Interviewer: The target is a thioesterase domain-containing protein from Desulfovibrio: MDPIQELAITKWDNVYHLFNMKVEEASPEYSRVSMPIEPKACNGMGFVHGGVLFALGDIAFGAASNFGQPTGTVTLSSNVQFLSPGKDGPLIAEAKCIRSGKHIVVYNVDIHDAKGVHVLHGTYEGFRTDFAFTETKAEKSGE

The starting binder is a nanobody: DVQLQASGGGSVQAGGSLRLSCVASQNLEAFIQMGWYRQVPGSQRERVALILLWMTFYAGSVEGRFTISRDNAKNSIYLQMNNLKPEDSAVYYCRALSEDDYWGQGTQVTVSS

Predicted complex (target, then binder):
Amino acid sequence: MDPIQELAITKWDNVYHLFNMKVEEASPEYSRVSMPIEPKACNGMGFVHGGVLFALGDIAFGAASNFGQPTGTVTLSSNVQFLSPGKDGPLIAEAKCIRSGKHIVVYNVDIHDAKGVHVLHGTYEGFRTDFAFTETKAEKSGE
Amino acid sequence: DVQLQASGGGSVQAGGSLRLSCVASQNLEAFIQMGWYRQVPGSQRERVALILLWMTFYAGSVEGRFTISRDNAKNSIYLQMNNLKPEDSAVYYCRALSEDDYWGQGTQVTVSS
Repeated sequence: MDPIQELAITKWDNVYHLFNMKVEEASPEYSRVSMPIEPKACNGMGFVHGGVLFALGDIAFGAASNFGQPTGTVTLSSNVQFLSPGKDGPLIAEAKCIRSGKHIVVYNVDIHDAKGVHVLHGTYEGFRTDFAFTETKAEKSGE
Repeated sequence: DVQLQASGGGSVQAGGSLRLSCVASQNLEAFIQMGWYRQVPGSQRERVALILLWMTFYAGSVEGRFTISRDNAKNSIYLQMNNLKPEDSAVYYCRALSEDDYWGQGTQVTVSS
């Protein structure tokens, strides 16, 4: 039984699969997630889209914050800085725990390209739920 | 400290409706998760319905029959319970949390056949 394969992210996250992300390492304190640079991840200028970079950071955050937990963590907020365009694939996202409370968690996230260029720095804050999202259905509405 | 006051319970016949209310002593924006749980004697509390940020979740046994809502101006959350069944009889507790958990005192719902 592979704990990385038990993550809801590796099983069901559509963004994770769409961009061919891969959780390389995960623990409650740390995660490393890789993503190849493919045209679908890029803006019209050929650089990885900032929204995709944010999503990669969020996956790294989720891989660490959900590791070994039957419940889910939702992102509450993030402050990110886009430092350089990602040129050399794969991109590597690393999440490192700053705080792990009963419900509130905070992680630093850094993304580097394959040559070590620092692409993104950010802080992600999440809320650890007391249920697994797969056990409940969300109401869809025009919210 | 946060106080939650639950009300609106009572006795109804199967197929009937009730609306539960829970008033918080502070603004609801202070909480990340709010909701309703229920408990019958001798069992653990079970999740019924919750609001997590902008999302709502329901237990499968109540989906389509119960609706959770919030009114920030009144610092209140509600549970509209329609088409009630005897299996819905329980004490209903409201809950609100961020890092700390707060529970209301409970309100009894009794549904007779």

Where do they meet?

Designer: On target strands bearing Val74, Leu76 and Phe127, and on loops around Lys102, His103, Asp130 and Phe131. Numbering runs sequentially along each chain, without an antibody scheme. All structures and binding effects here come from computation rather than measurement. Each variant is compared with the best design so far, the reference.

Interviewer: In the binder's CDR3, Glu99 lies against target Gly101 and Lys102 and hydrogen-bonds to the backbone from Lys102 to Ile104. What would you expect from E99Q?

Designer: Weaker binding, likely. Glutamine only rests against target Ile104. A carboxylate probably accepts those backbone hydrogen bonds better than a neutral amide.

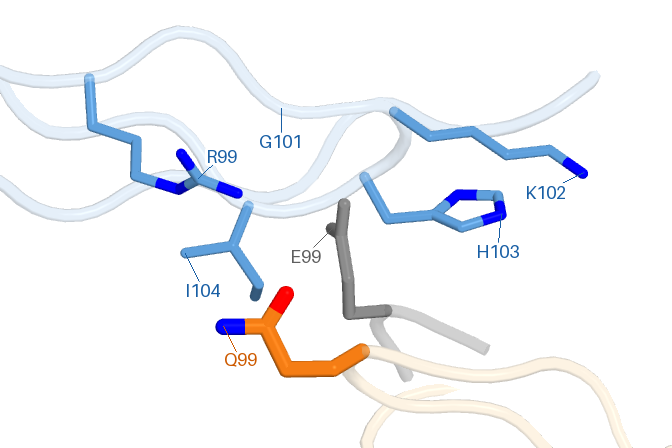
E99Q beside target Arg99 and Gly101 to Ile104, with the old side chain gray, the new one orange and target residues blue. Here and below, any dashes link polar atoms that lie close in one sampled model; the text follows the consensus of the predictions, so the two can differ.

Interviewer: Binder Gln33, in CDR1, touches target Phe127 and hydrogen-bonds to Asp130. In CDR2, Leu52 nestles among target Val74, Phe127, Thr129, Phe131 and Phe133, while Leu53 meets Leu76. Would Q33E+L52N+L53N bind any differently?

Designer: Yes, far more weakly, by prediction, and no reliable placement emerges. Putting an acid near target Asp130 and making two hydrophobic contacts polar could both hurt, but their effects can't be separated.

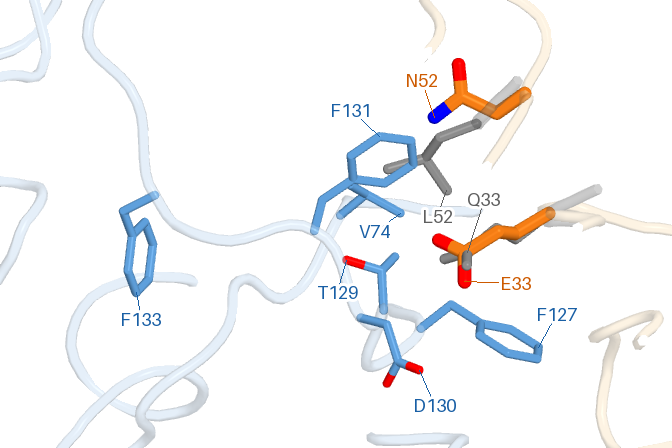
L52N and Q33E with target Val74, Phe127, Asp130 and Phe131.

Interviewer: Back at binder Glu99, with its hydrogen bonds to the target backbone, does E99N favour binding or disfavour it?

Designer: The prediction disfavours it. Asparagine also touches only target Ile104. Amides of two lengths lose the same bonds, suggesting that the charge matters.

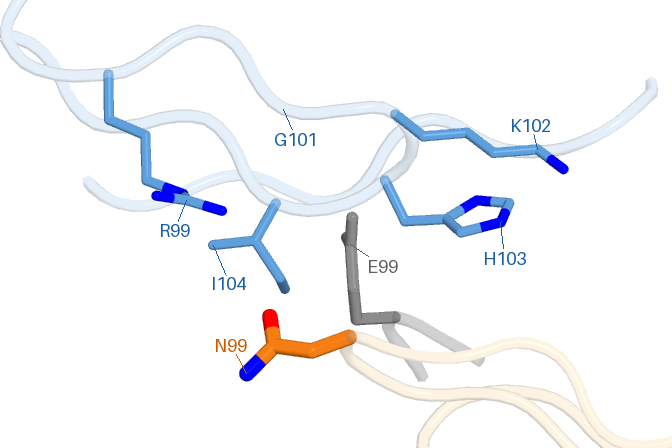
E99N with target Arg99 and Gly101 to Ile104.

Interviewer: Binder Leu52 sits in that largely aromatic target patch. True or false: L52D alone would cost some binding.

Designer: True, the predicted loss is large, and the binder's position becomes uncertain. Burying a carboxylate there probably strips away its water without supplying a partner.

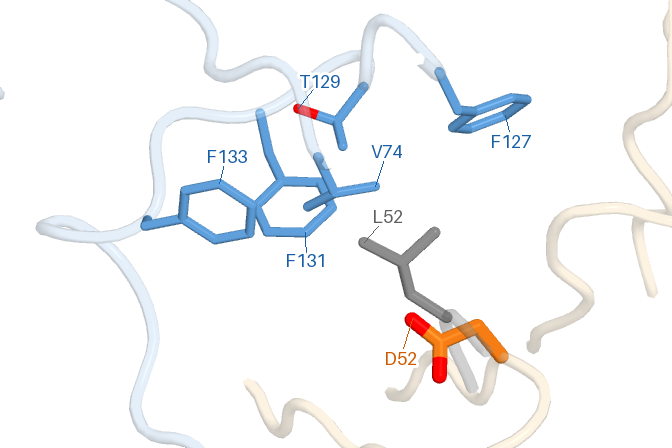
L52D laid onto the earlier design's pose, with target Val74, Phe127, Thr129, Phe131 and Phe133.

Interviewer: Binder Arg95, in CDR3, forms a salt bridge with target Asp130. Is R95K bad news for binding?

Designer: No, it's predicted to be good news, and this becomes the reference. Lysine keeps the bridge. Binder Leu97 now reaches Asp130 and binder Glu99 pairs with target Arg99, though binder Phe57 leaves target Phe133. The slimmer cation may let its neighbours settle better.

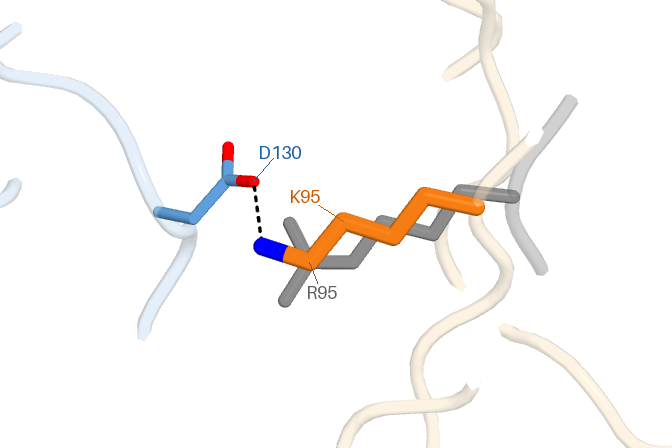
R95K with target Asp130.

Interviewer: Binder Asp100, also in CDR3, only grazes target His103. Is D100Q an upgrade or a downgrade?

Designer: A predicted downgrade. Glutamine grazes His103 too. Binder Gln33 and Arg47 gain contacts with target Asp130 while binder Leu97 loses its own, so the contacts offer no clear explanation.

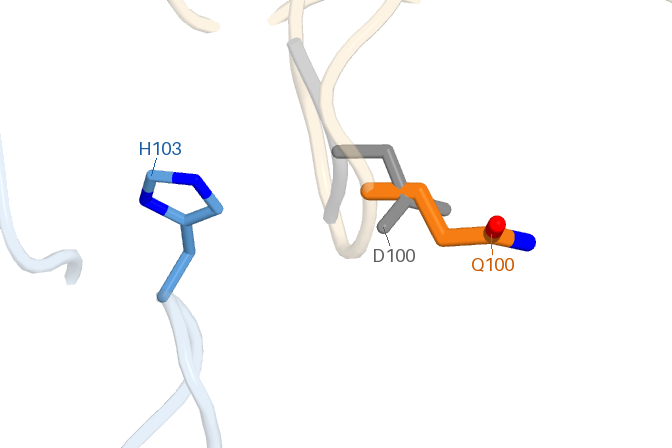
D100Q with target His103.

Interviewer: In CDR2, binder Leu50 touches target Phe131, and binder Phe57 covers target Phe131, Thr136 and Ala138. Binder Lys95 pairs with target Asp130. What would you expect from L50Q+F57L+K95R?

Designer: Weaker binding, probably. Gln50 and Arg95 keep those partners, but Leu57 misses Ala138, and binder Leu97 leaves Asp130. Undoing the helpful lysine replacement plausibly contributes, though the other two may as well.

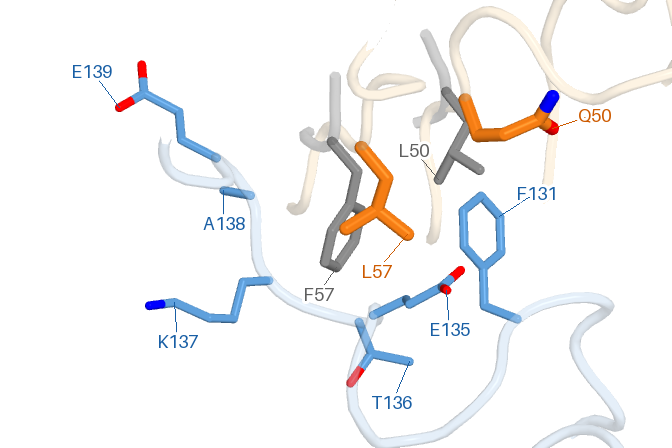
F57L and L50Q with target Phe131 and Glu135 to Glu139.

Interviewer: Binder Leu28, in CDR1, has no lasting target contact. In CDR2, Trp54 brushes target Ser141, and Phe57 has the contacts just described. Would L28I+W54G+F57Q bind any differently?

Designer: Yes, more strongly in the model, and all three are carried forward. Ile28 and Gly54 make no persistent contact, while Gln57 lies against target Phe131 and Ala132 and hydrogen-bonds to the Ala132 backbone.

The binder also shifts. Its Gln33 and Arg47 bond to the target Asp130 backbone, Gln33 giving up its earlier bond to that residue. Binder Leu52 and Leu53 leave target Phe127 and Leu76, respectively. The new backbone bonds may outweigh the lost packing, but no single replacement can take the credit.

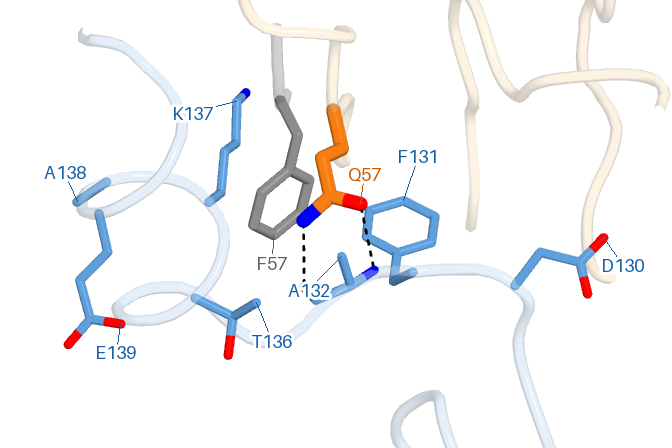
F57Q with target Asp130, Phe131, Ala132 and Thr136 to Glu139.

Interviewer: Binder Lys95 still forms its salt bridge with target Asp130. Does K95N favour binding or disfavour it?

Designer: It disfavours it, as modelled. Asparagine holds no target contact, and binder Arg47 stops packing against Asp130, although binder Gln33 regains a hydrogen bond there. A short, neutral side chain apparently can't replace the charge pair.

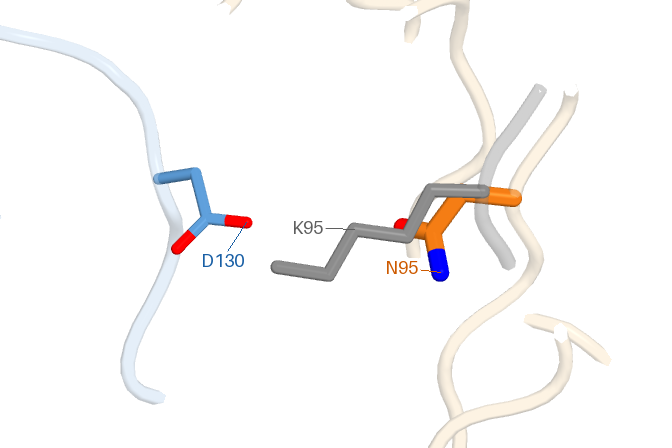
K95N with target Asp130.

Interviewer: Binder Leu52 now touches target Thr129 and Phe131. In CDR3, Ser98 skims target His103 and Phe127, while Asp101 forms a salt bridge with target Lys102 and a hydrogen bond with His103. True or false: L52R+S98D+D101L would cost some binding.

Designer: True, a great deal is predicted to be lost, and no dependable pose remains. Leucine can't make Asp101's polar bonds, and charges at 52 and 98 may suit their aromatic neighbours poorly. Any of these could contribute.

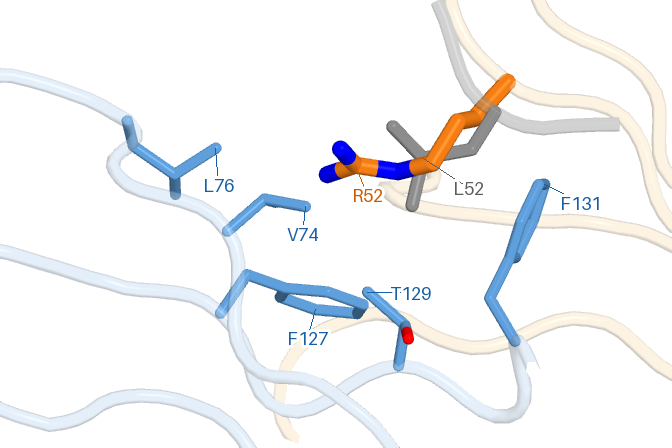
L52R laid onto the earlier design's pose, with target Val74, Leu76, Phe127, Thr129 and Phe131.

Interviewer: Binder Glu29, in CDR1, has no regular partner on the target. Is E29S bad news?

Designer: No, it's predicted to be neither good nor bad, so the reference stays. Serine finds no partner either, which probably explains the indifference.

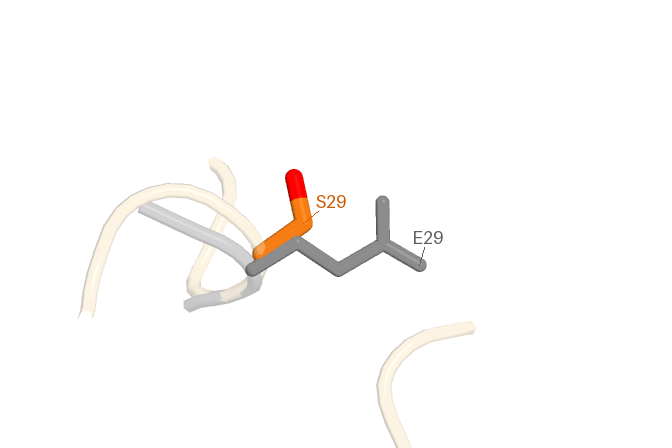
E29S, with no target residue close enough to draw.

Interviewer: Binder Gln33 leans on target Asp130 and Phe131 and bonds to the Asp130 backbone. Is Q33P an upgrade or a downgrade?

Designer: A large predicted downgrade, leaving the binder without a convincing placement. Proline has no side-chain amide for that bond and may also distort the binder's backbone.

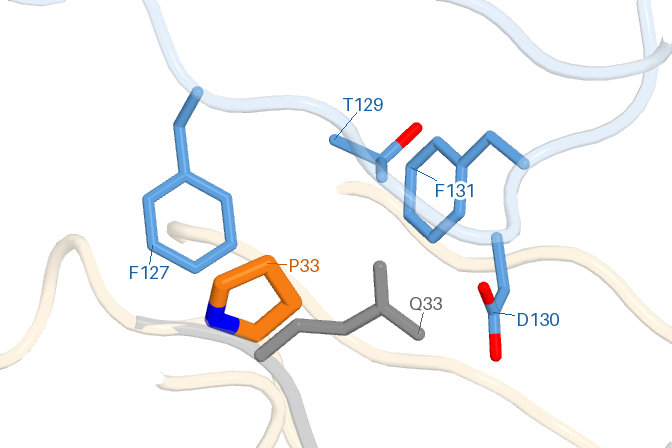
Q33P with target Phe127, Thr129, Asp130 and Phe131.

Interviewer: Binder Leu97, in CDR3, rests on target His103 and Phe127. What would you expect from L97A?

Designer: Stronger binding, probably, and it becomes the reference. Alanine keeps only His103. However, binder Leu52 regains target Phe127, binder Asp101 settles against His103, and binder Gln33 adds a hydrogen bond to target Asp130 while leaving Phe131. Less bulk may let the surrounding residues fit more closely.

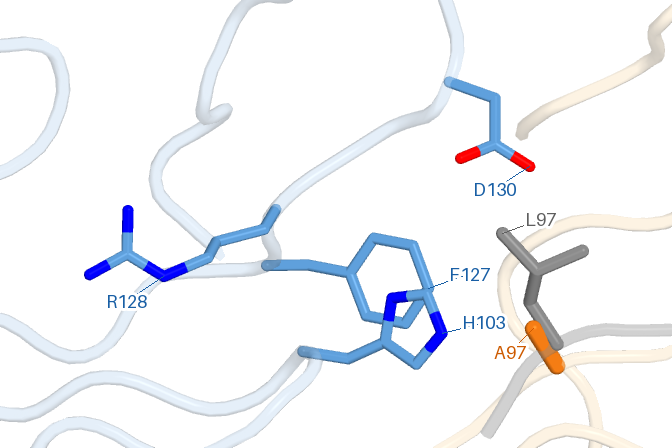
L97A with target His103, Phe127, Arg128 and Asp130.

Interviewer: Binder Gln33 now touches target Phe127 and hydrogen-bonds to Asp130, backbone included. In CDR2, Gly54 has no stable contact and Met55 just brushes target Phe131. Would Q33T+G54L+M55Y bind any differently?

Designer: Yes, it's computed to bind far more weakly. Thr33 merely skims Phe127, and neither Leu54 nor Tyr55 engages the target. Binder Leu52 loses target Phe127 and Thr129, and binder Asp101 no longer packs against target His103. Threonine may be too short to reach Asp130, though this variant doesn't isolate it.

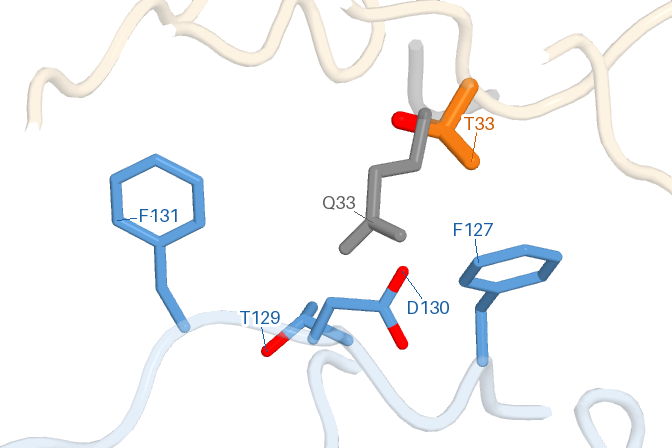
Q33T with target Phe127, Thr129, Asp130 and Phe131.

Interviewer: In this reference, binder Leu52 contacts target Val74, Phe127, Thr129 and Phe131. Does L52D favour binding or disfavour it here?

Designer: The prediction strongly disfavours it. Aspartate makes only a glancing contact with Phe131, and binder Arg47 loses its hold on target Asp130. Similar results in two backgrounds suggest that this patch tolerates an acid poorly.

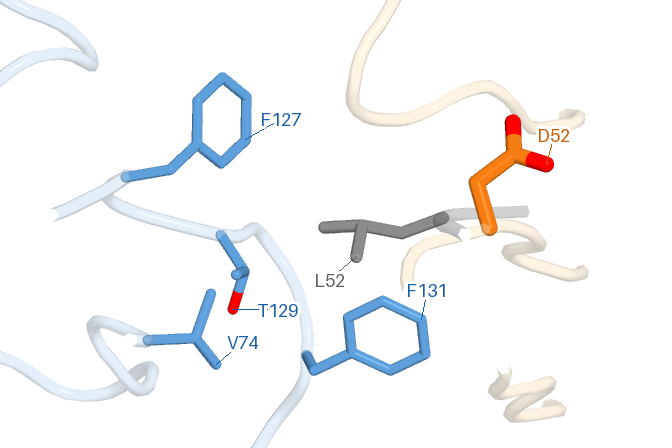
L52D with target Val74, Phe127, Thr129 and Phe131.

Interviewer: Binder Ile28 makes no sustained target contact. True or false: reverting it with I28L would cost some binding.

Designer: False; predicted binding is retained, and the reference keeps isoleucine. Leucine stays off the target too, though binder Arg47 loses its packing against target Asp130. This suggests the earlier triple replacement owed its gain to position 54, 57 or both.

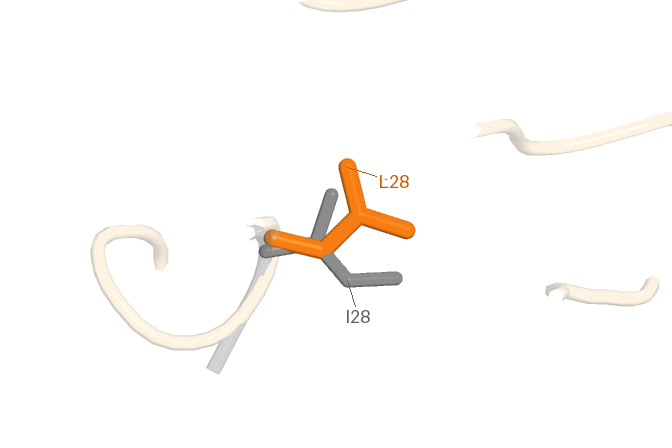
I28L, with no target residue near enough to show.

Interviewer: With binder Leu52 still against target Val74, Phe127, Thr129 and Phe131, is L52R alone bad news?

Designer: Yes, it's bad news for predicted binding. Arginine keeps only Phe131. Binder Gln33 picks up Phe131, and binder Arg47 trades its packing on target Asp130 for a salt bridge with target Glu135. Arginine's long aliphatic stem may explain why it fares less badly than aspartate, but neither charge seems to suit the patch.

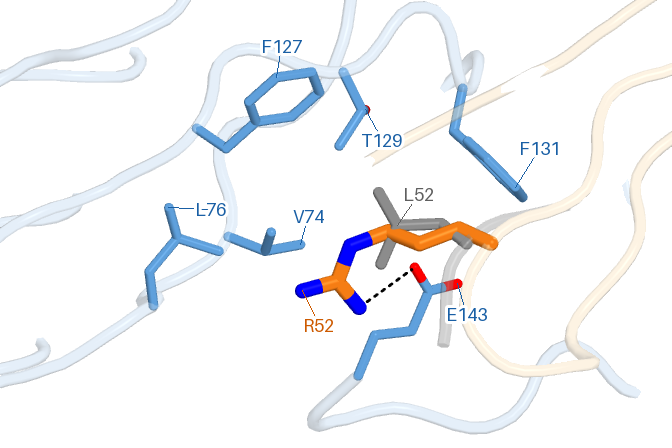
L52R with target Val74, Leu76, Phe127, Thr129, Phe131 and Glu143.

Interviewer: Which design is best overall?

Designer: The one carrying L28I+W54G+F57Q+R95K+L97A: DVQLQASGGGSVQAGGSLRLSCVASQNIEAFIQMGWYRQVPGSQRERVALILLGMTQYAGSVEGRFTISRDNAKNSIYLQMNNLKPEDSAVYYCKAASEDDYWGQGTQVTVSS

It is predicted to bind far better than the start, with moderate confidence in the modelled interface.

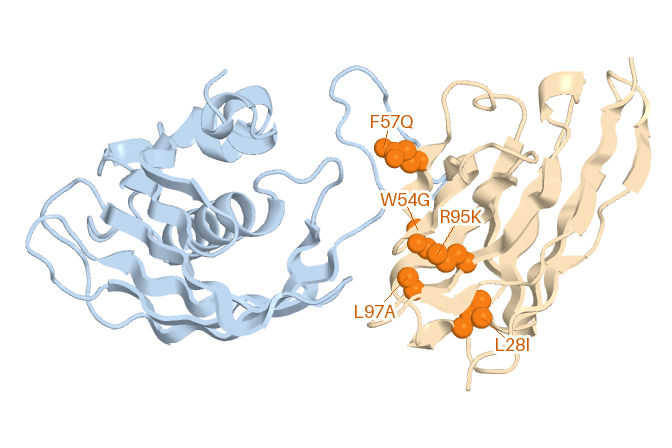
The final complex, with the target pale blue, the binder pale orange and side chains that differ from the start as orange spheres.

Interviewer: What does this target want from a binder?

Designer: The predictions favour surrounding target Asp130 with polar partners. The binder supplies a cation at 95, where lysine does best of those tried, and hydrogen bonds from Gln33 and framework residues Tyr37 and Arg47.

Next door, they favour hydrophobic packing. Binder Leu52 meets target Val74, Phe127, Thr129 and Phe131, supported by binder Ile32 on target Leu76 and Phe127, and binder Leu50 on target Phe131.

In CDR3, the preferred design has small Ala97 against target His103 and two acids: Glu99 facing target Arg99, and Asp101 facing target Lys102 and His103. Binder Gln57 bonds to the target Ala132 backbone, although its benefit is never separated from that of Gly54.

Binder positions 28 and 29 tolerate the replacements tried. The predictions argue against charge at 52, proline at 33, asparagine at 95, and swapping the acids at 99 or 100 for amides.